Q: Which surface of the target, a YjgF-like protein from Ascomycota, does this nanobody cover?

Target: MSTLTYINESGAGQKHSDLCHYSQAVVLGDIIKCSGQGGWTETGELDSDDIQRQVDLAFKNVDRVLQACGLRGWEDVYAVRSYHVDMDSSYDIVVEKLKKRIPGHRPIWTALAVPKLAFPPMLIEIEVEAYHKRA

Starting nanobody: ELQLVESGGGLVQAGGSLTVSCAASGRLPDMDFLGWSRQAPGKERELVAGIYLEFFINYADTVKGRFTISRDNAKNTLYLQMNSLKPEDTAMYYCAAGKTLFLPEDDYYWGQGTQVTVSG

This is the structural model for those sequences.
């Protein structure tokens, strides 16, 4: 039996959790570990032809999950894994997003090319770990 | 075995609208993938809209902003609302369902198709 605290954002996050039997985040002391976020809208739309839009939405979705955990968002991220269906098209987009969204620190980062993600329209998935210093 | 029957195709003027429907003999929520594909003469079949896990939706770039996929689970019916139709949308439209997300297309349940013809 798990005594850990698992967190999902209300709405789309909770629906996805209910459908797929997983949680968006788990609390491990001062660390928040998150499952990966794809580039879907709050209503579940994925634009399989717009990698810039998927990256932008994935970054926004990471912020939403972390904020549901009581964190600021990307400011608290110390580790990033990005999973790319087409690395050549999305790697530099992620670099620019990191620079613009978190200019104040540089998390550790692993980027991987993968043949598929969980849903066929997905082009990018972003997994983060964040540090939450308790008040 | 799931049976799929499309209806609602027809002839429509360019710029017009049409809704096609797909009646299912079984429960649509049991399917991980529901979608609409189309095939014009001499062309490959093309997925135009899909619903994944009852929630995630994708549209082909050629129809984005003009077509809307939806479903009514109580009626076991999948819909495609097509607006601002163009002659290039002329095709046979097929309903498709996949039990799991990564099946080859040959393993989907397919309907017989409904013809949509856009003139002008």
């Amino acid at each position: 039996m798990s005594t850990l605290t698992y967190i999902n954002e209300s709405g789309a996050g909770q629906k996805h959790s209910d459908l797929c039997h997983y949680s968006q985040a788990v609390v491990l002391g001062d660390i928040i570990k998150c499952s990966g976020q794809g580039g879907w809208t709050e209503t579940g739309e994925l634009d399989s032809d717009d990698i810039q839009r998927q990256v932008d939405l994935a970054f926004k979705n990471v912020d939403r999950v972390l904020q549901a955990c009581g964190l600021r968002g990307w400011e608290d991220v110390y580790a990033v894994r990005s999973y790319h269906v087409d690395m050549d098209s999305s790697y530099d987009i992620v670099v620019e997003k990191l620079k613009k969204r978190i200019p104040g620190h540089r998390p550790i980062w692993t980027a991987l090319a993968v043949p598929k993600l969980a849903f066929p329209p997905m082009l990018i998935e972003i997994e983060v770990e964040a540090y939450h210093k308790r008040a | 075995e799931l049976q799929l029957v499309e209806s609602g195709g027809g002839l429509v003027q360019a710029g017009g609208s049409l809704t096609v429907s797909c009646a299912a003999s079984g429960r649509l929520p049991d399917m991980d993938f529901l979608g609409w594909s189309r095939q014009a003469p001499g062309k490959e079949r093309e997925l135009v809209a899909g619903i994944y896990l009852e929630f995630f939706i994708n549209y082909a770039d050629t129809v984005k902003g003009r077509f809307t996929i939806s479903r009514d689970n109580a009626k076991n019916t999948l819909y495609l609302q097509m607006n601002s139709l163009k002659p290039e949308d002329t095709a046979m439209y097929y309903c498709a369902a996949g039990k799991t997300l990564f099946l080859p297309e040959d393993d989907y349940y397919w309907g017989q198709g409904t013809q949509v013809t856009v003139s002008g």

A: It covers a helix around K15 and H16, a loop from W40 to D49, and a largely hydrophobic loop from K116 to P121. Numbering is sequential along each chain, with no antibody scheme. All structures and binding effects here are computed, not measured.

Q: Each step mutates the parent sequence, the best design so far. What does F55W do in CDR2?

A: F55 rests against the target's K15, T43 and G44. Predicted binding is about the same, so the parent stays. Tryptophan also reaches the target's A12, apparently to little benefit.

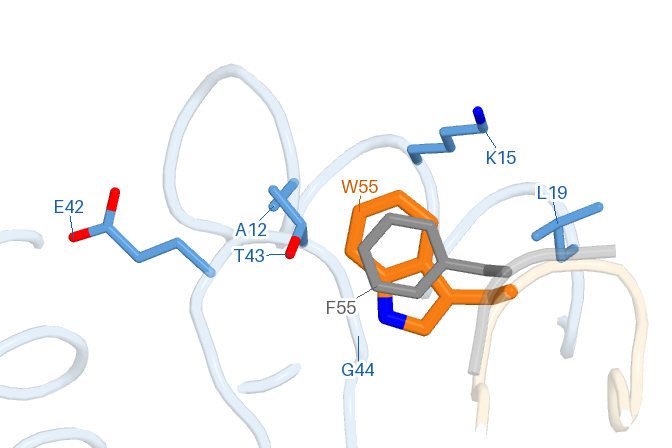
F55W near target A12, K15, T43 and G44, with the old side chain gray, the new one orange and target residues blue. Dashes in these pictures mark polar contacts in a single prediction; the text counts only contacts that most of the models share.

Q: What about I57A?

A: I57 makes backbone-to-backbone hydrogen bonds with the target's G44 and L46. The prediction hardly moves. Alanine keeps those bonds, probably because they need no side-chain atoms.

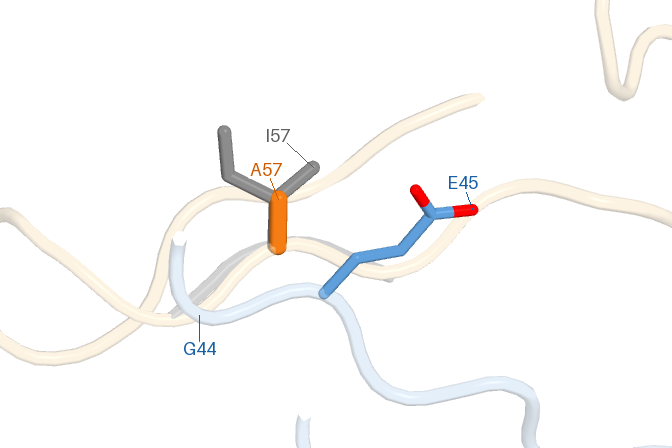
I57A beside target G44 and E45.

Q: And N58Y?

A: N58 hydrogen-bonds to the target's S48 and L46 backbone, and touches P121. The result is a large predicted loss. No reliable binding arrangement emerges; the ring may be too bulky for this spot between the target's loops.

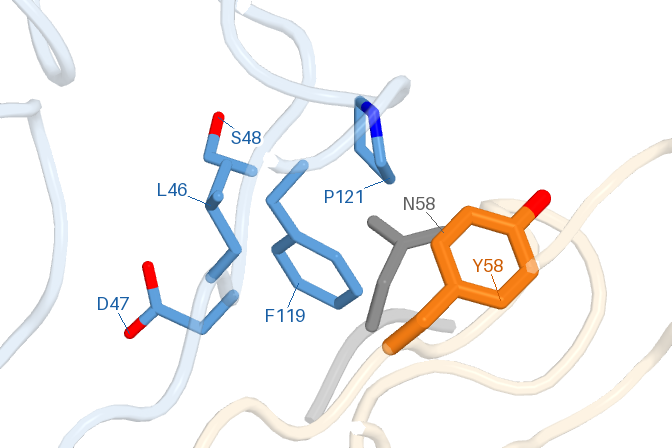
N58Y among target L46, S48 and P121.

Q: How does Y52M fare?

A: Y52 lies against the target's P120 and P121. This step is neutral in the prediction. Methionine meets F119 and P121, suggesting that a long, flexible hydrophobic chain can stand in for the ring.

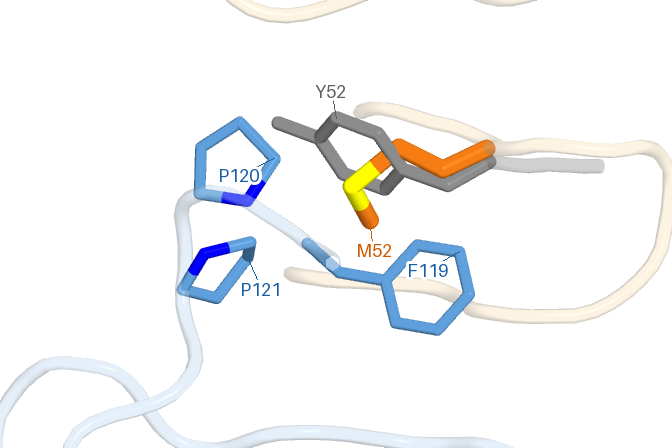
Y52M with target F119, P120 and P121.

Q: What happens with L53I?

A: L53 contacts the target's F119. The mutation brings a predicted gain and joins the parent sequence. Isoleucine touches the same residue, so the contacts alone do not explain the difference.

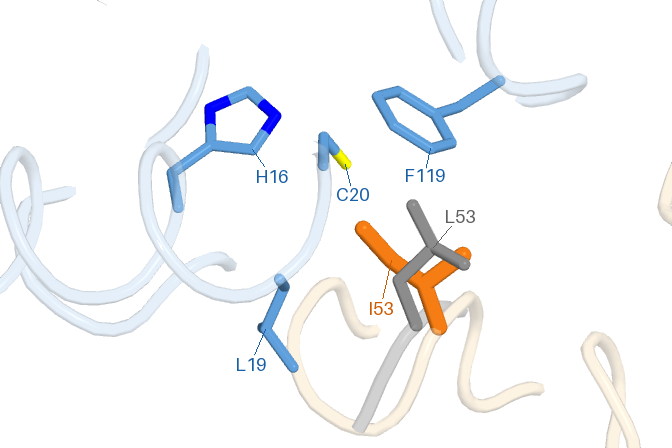
L53I near target H16, L19, C20 and F119.

Q: What about F56S+F102V?

A: F56 sits among the target's H16, W40, G44, L46 and F119, while F102, in CDR3, covers its K116, A118, F119 and P120. A large loss is predicted, with no dependable placement of the nanobody. Removing so much aromatic surface probably undermines packing, though neither mutation is isolated.

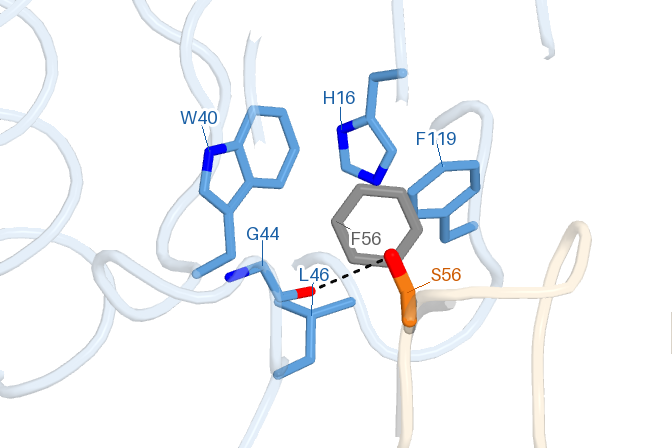
F56S among target H16, W40, L46 and F119.

Q: And Y52L+F55V?

A: Y52 meets the target's P120 and P121, and F55 in this parent touches its A12, K15, T43 and G44. Together the mutations give a large predicted loss. The new contacts are uncertain; the shorter, branched side chains may fail to cover what the rings do.

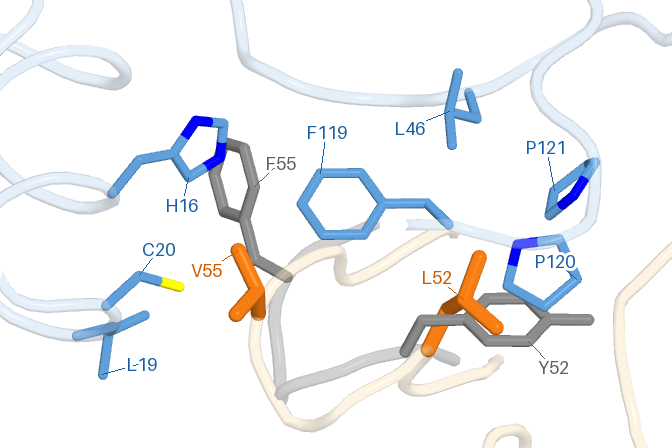
Y52L+F55V near target H16, L19, F119, P120 and P121.

Q: How about Y52F+F55S?

A: The original rings again meet the target's proline pair and its patch around K15. Here too the predicted loss is large, and the complex cannot be modelled reliably. Both paired steps shrink binder position 55, hinting that it needs bulk, but the mutations at 52 could contribute.

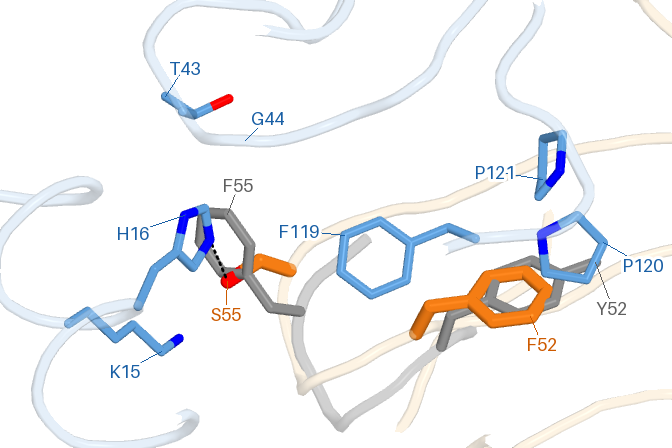
Y52F+F55S with target K15, T43, G44, P120 and P121.

Q: What does I57L do?

A: I57 pairs with the target backbone at G44 and L46. Predicted binding holds level, and the parent stays. Leucine preserves the pairing, again suggesting that the main chain does the work.

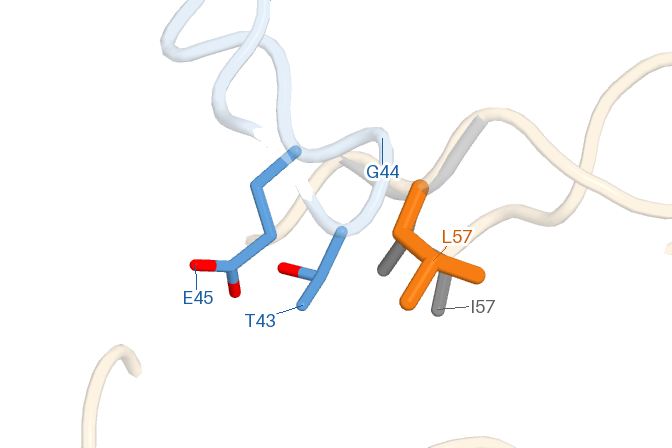
I57L beside target T43, G44 and E45.

Q: And I57T+F102W?

A: I57 supplies those backbone bonds, and F102 lies on the target's K116, A118, F119 and P120. The pair yields a predicted gain, and both mutations are carried forward. T57 keeps the backbone pairing. W102 rests on the target's K116 and P120 and hydrogen-bonds to its backbone at L117 and A118. Tryptophan's ring NH, a donor that phenylalanine lacks, plausibly helps, but the credit cannot be divided between the mutations.

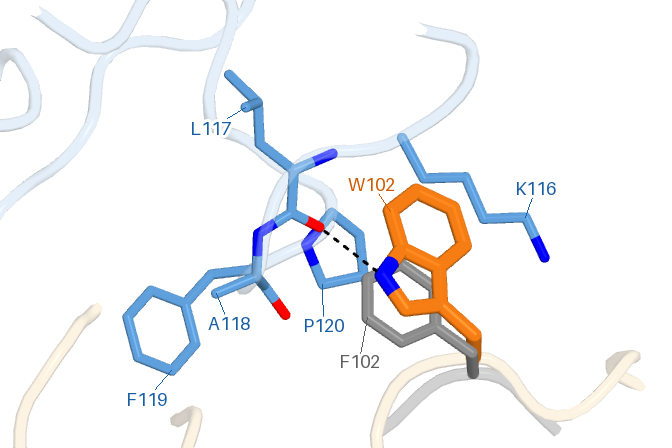
F102W with target K116, L117, A118 and P120.

Q: What follows from F56V+T57A?

A: F56 nestles among the target's H16, W40, G44, L46 and F119, and T57 bonds to its G44 and L46. The prediction shows a large loss. V56 reaches only L46 and F119, and A57 bonds only to L46. The binder's F55 also loses target T43, and its N58 loses the hydrogen bonds to target L46 and S48. Since alanine at 57 is tolerated in the starting sequence, the smaller residue at 56 is the likelier cause.

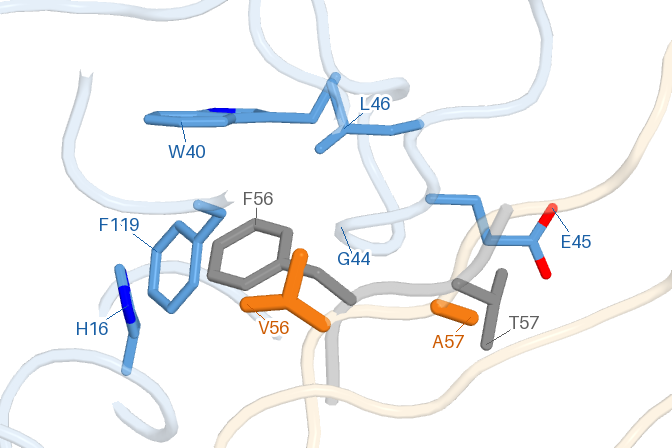
F56V+T57A among target H16, W40, G44, L46 and F119.

Q: What about L101I+W102D in CDR3?

A: L101 touches the target's F119, while W102 engages its K116, P120 and the backbone of L117 and A118. This step is a predicted loss. I101 contacts F119 and P120, and D102 forms a salt bridge with K116 but gives up P120 and the backbone bonds. The charge pair seemingly cannot replace the ring, although L101I may share responsibility.

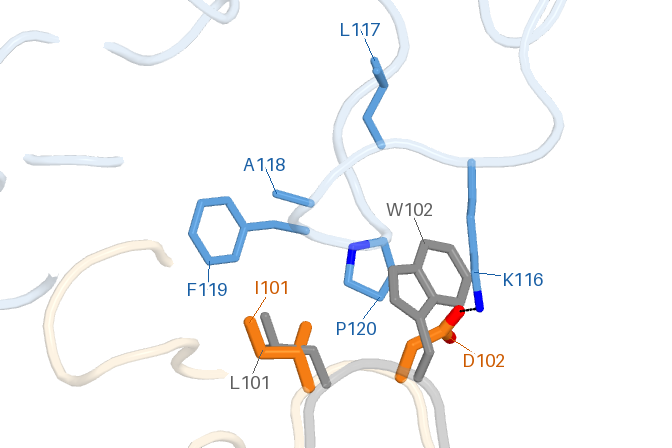
L101I+W102D along target K116 to P120.

Q: And Y52K+T57V?

A: Y52 covers the target's prolines, and T57 pairs with its G44 and L46. A large predicted loss follows, leaving no trustworthy contacts. Because position 57 accepts varied side chains, a charged lysine against the nonpolar prolines is the more plausible cause.

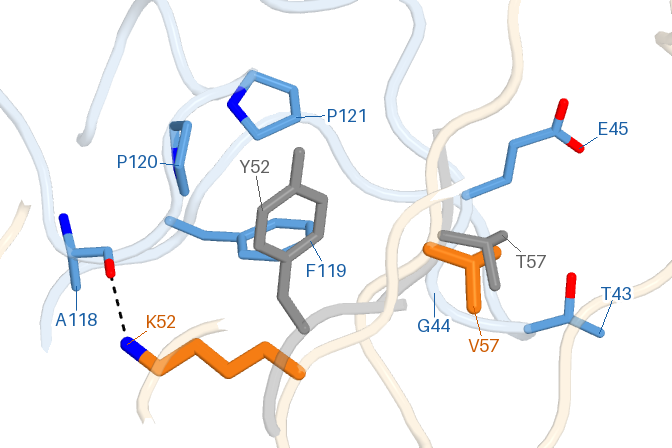
Y52K+T57V near target G44, E45, P120 and P121.

Q: What does Y52S do alone?

A: It removes the ring that rests on the target's P120 and P121. The predicted loss is large, and the nanobody's placement becomes uncertain. Serine is probably too small and polar to supply the packing that tyrosine or methionine offers.

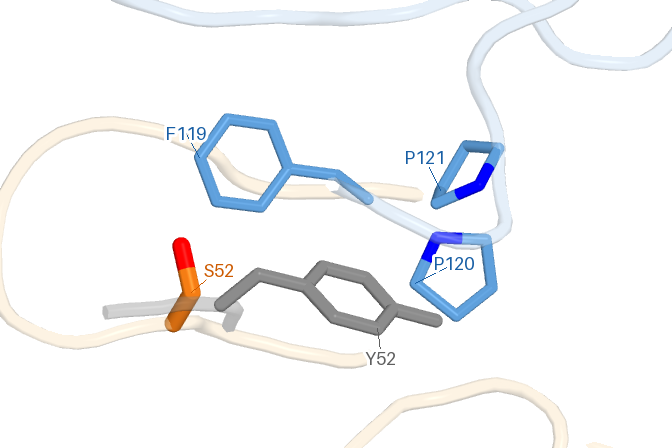
Y52S, laid onto the parent's pose, with target F119, P120 and P121.

Q: How does N58S fare?

A: N58 bonds to the target's S48 and L46 backbone and touches P121. Neither gain nor loss is predicted, so asparagine stays. Serine retains L46 and P121, suggesting that the S48 bond is dispensable.

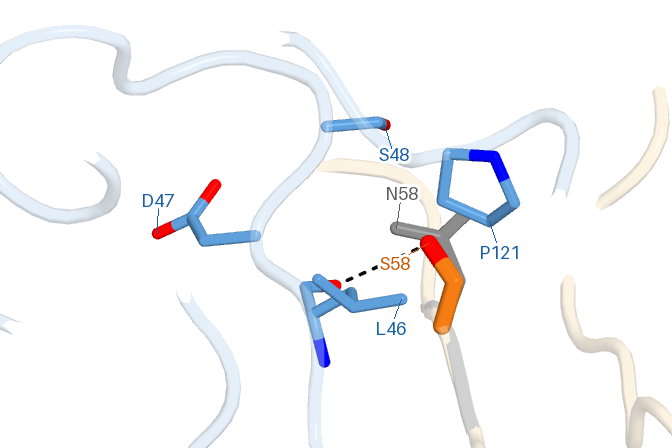
N58S among target L46, D47, S48 and P121.

Q: And E105P?

A: E105, in CDR3, has no persistent contact with the target. Predicted binding is essentially unchanged. Proline makes no lasting contact either, which probably explains the result.

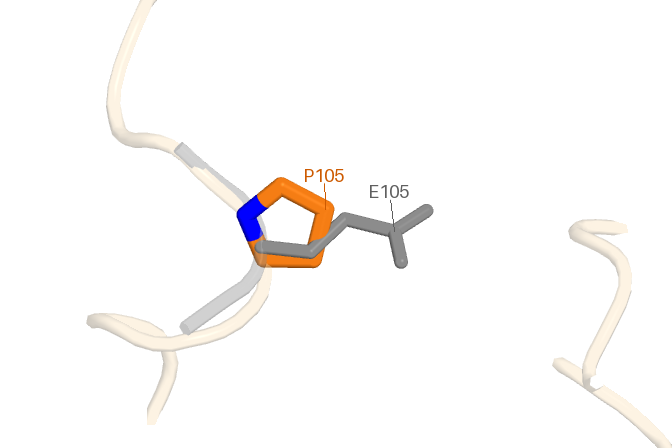
E105P, with no target residue close enough to draw.

Q: Which design comes out best overall?

A: The one carrying L53I+I57T+F102W, a large predicted gain over the start, with a confidently modelled interface.

Final nanobody: ELQLVESGGGLVQAGGSLTVSCAASGRLPDMDFLGWSRQAPGKERELVAGIYIEFFTNYADTVKGRFTISRDNAKNTLYLQMNSLKPEDTAMYYCAAGKTLWLPEDDYYWGQGTQVTVSG

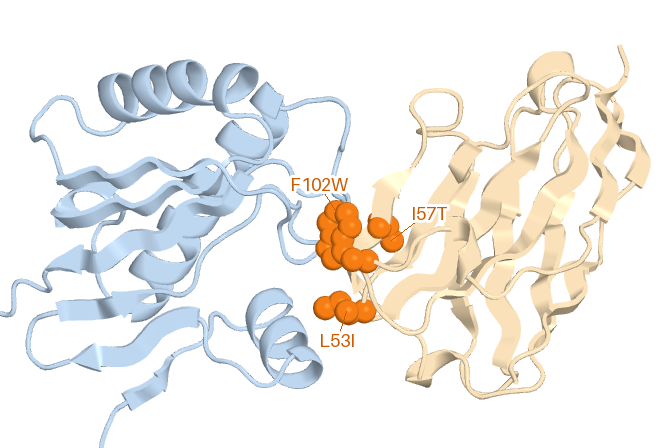
The final complex, target pale blue and binder pale orange, with the side chains of L53I+I57T+F102W as orange spheres.

Q: What does this target want from a binder?

A: The predictions favor a hydrophobic CDR2 face: phenylalanine at 56 among the target's H16, W40, L46 and F119, an aromatic ring at 55, isoleucine at 53, and tyrosine or methionine at 52 against the prolines. Binder position 57 contributes its backbone and accepts several side chains, while 58 suits a small hydrogen-bonding residue. In CDR3 they favor tryptophan at 102 along the target's K116 loop, seen together with threonine at 57.

They argue against serine at 52 and a bulky ring at 58. Judging only from paired mutations, they also discourage lysine at 52, small residues at 55, 56 or 102, and trading the tryptophan for a salt bridge.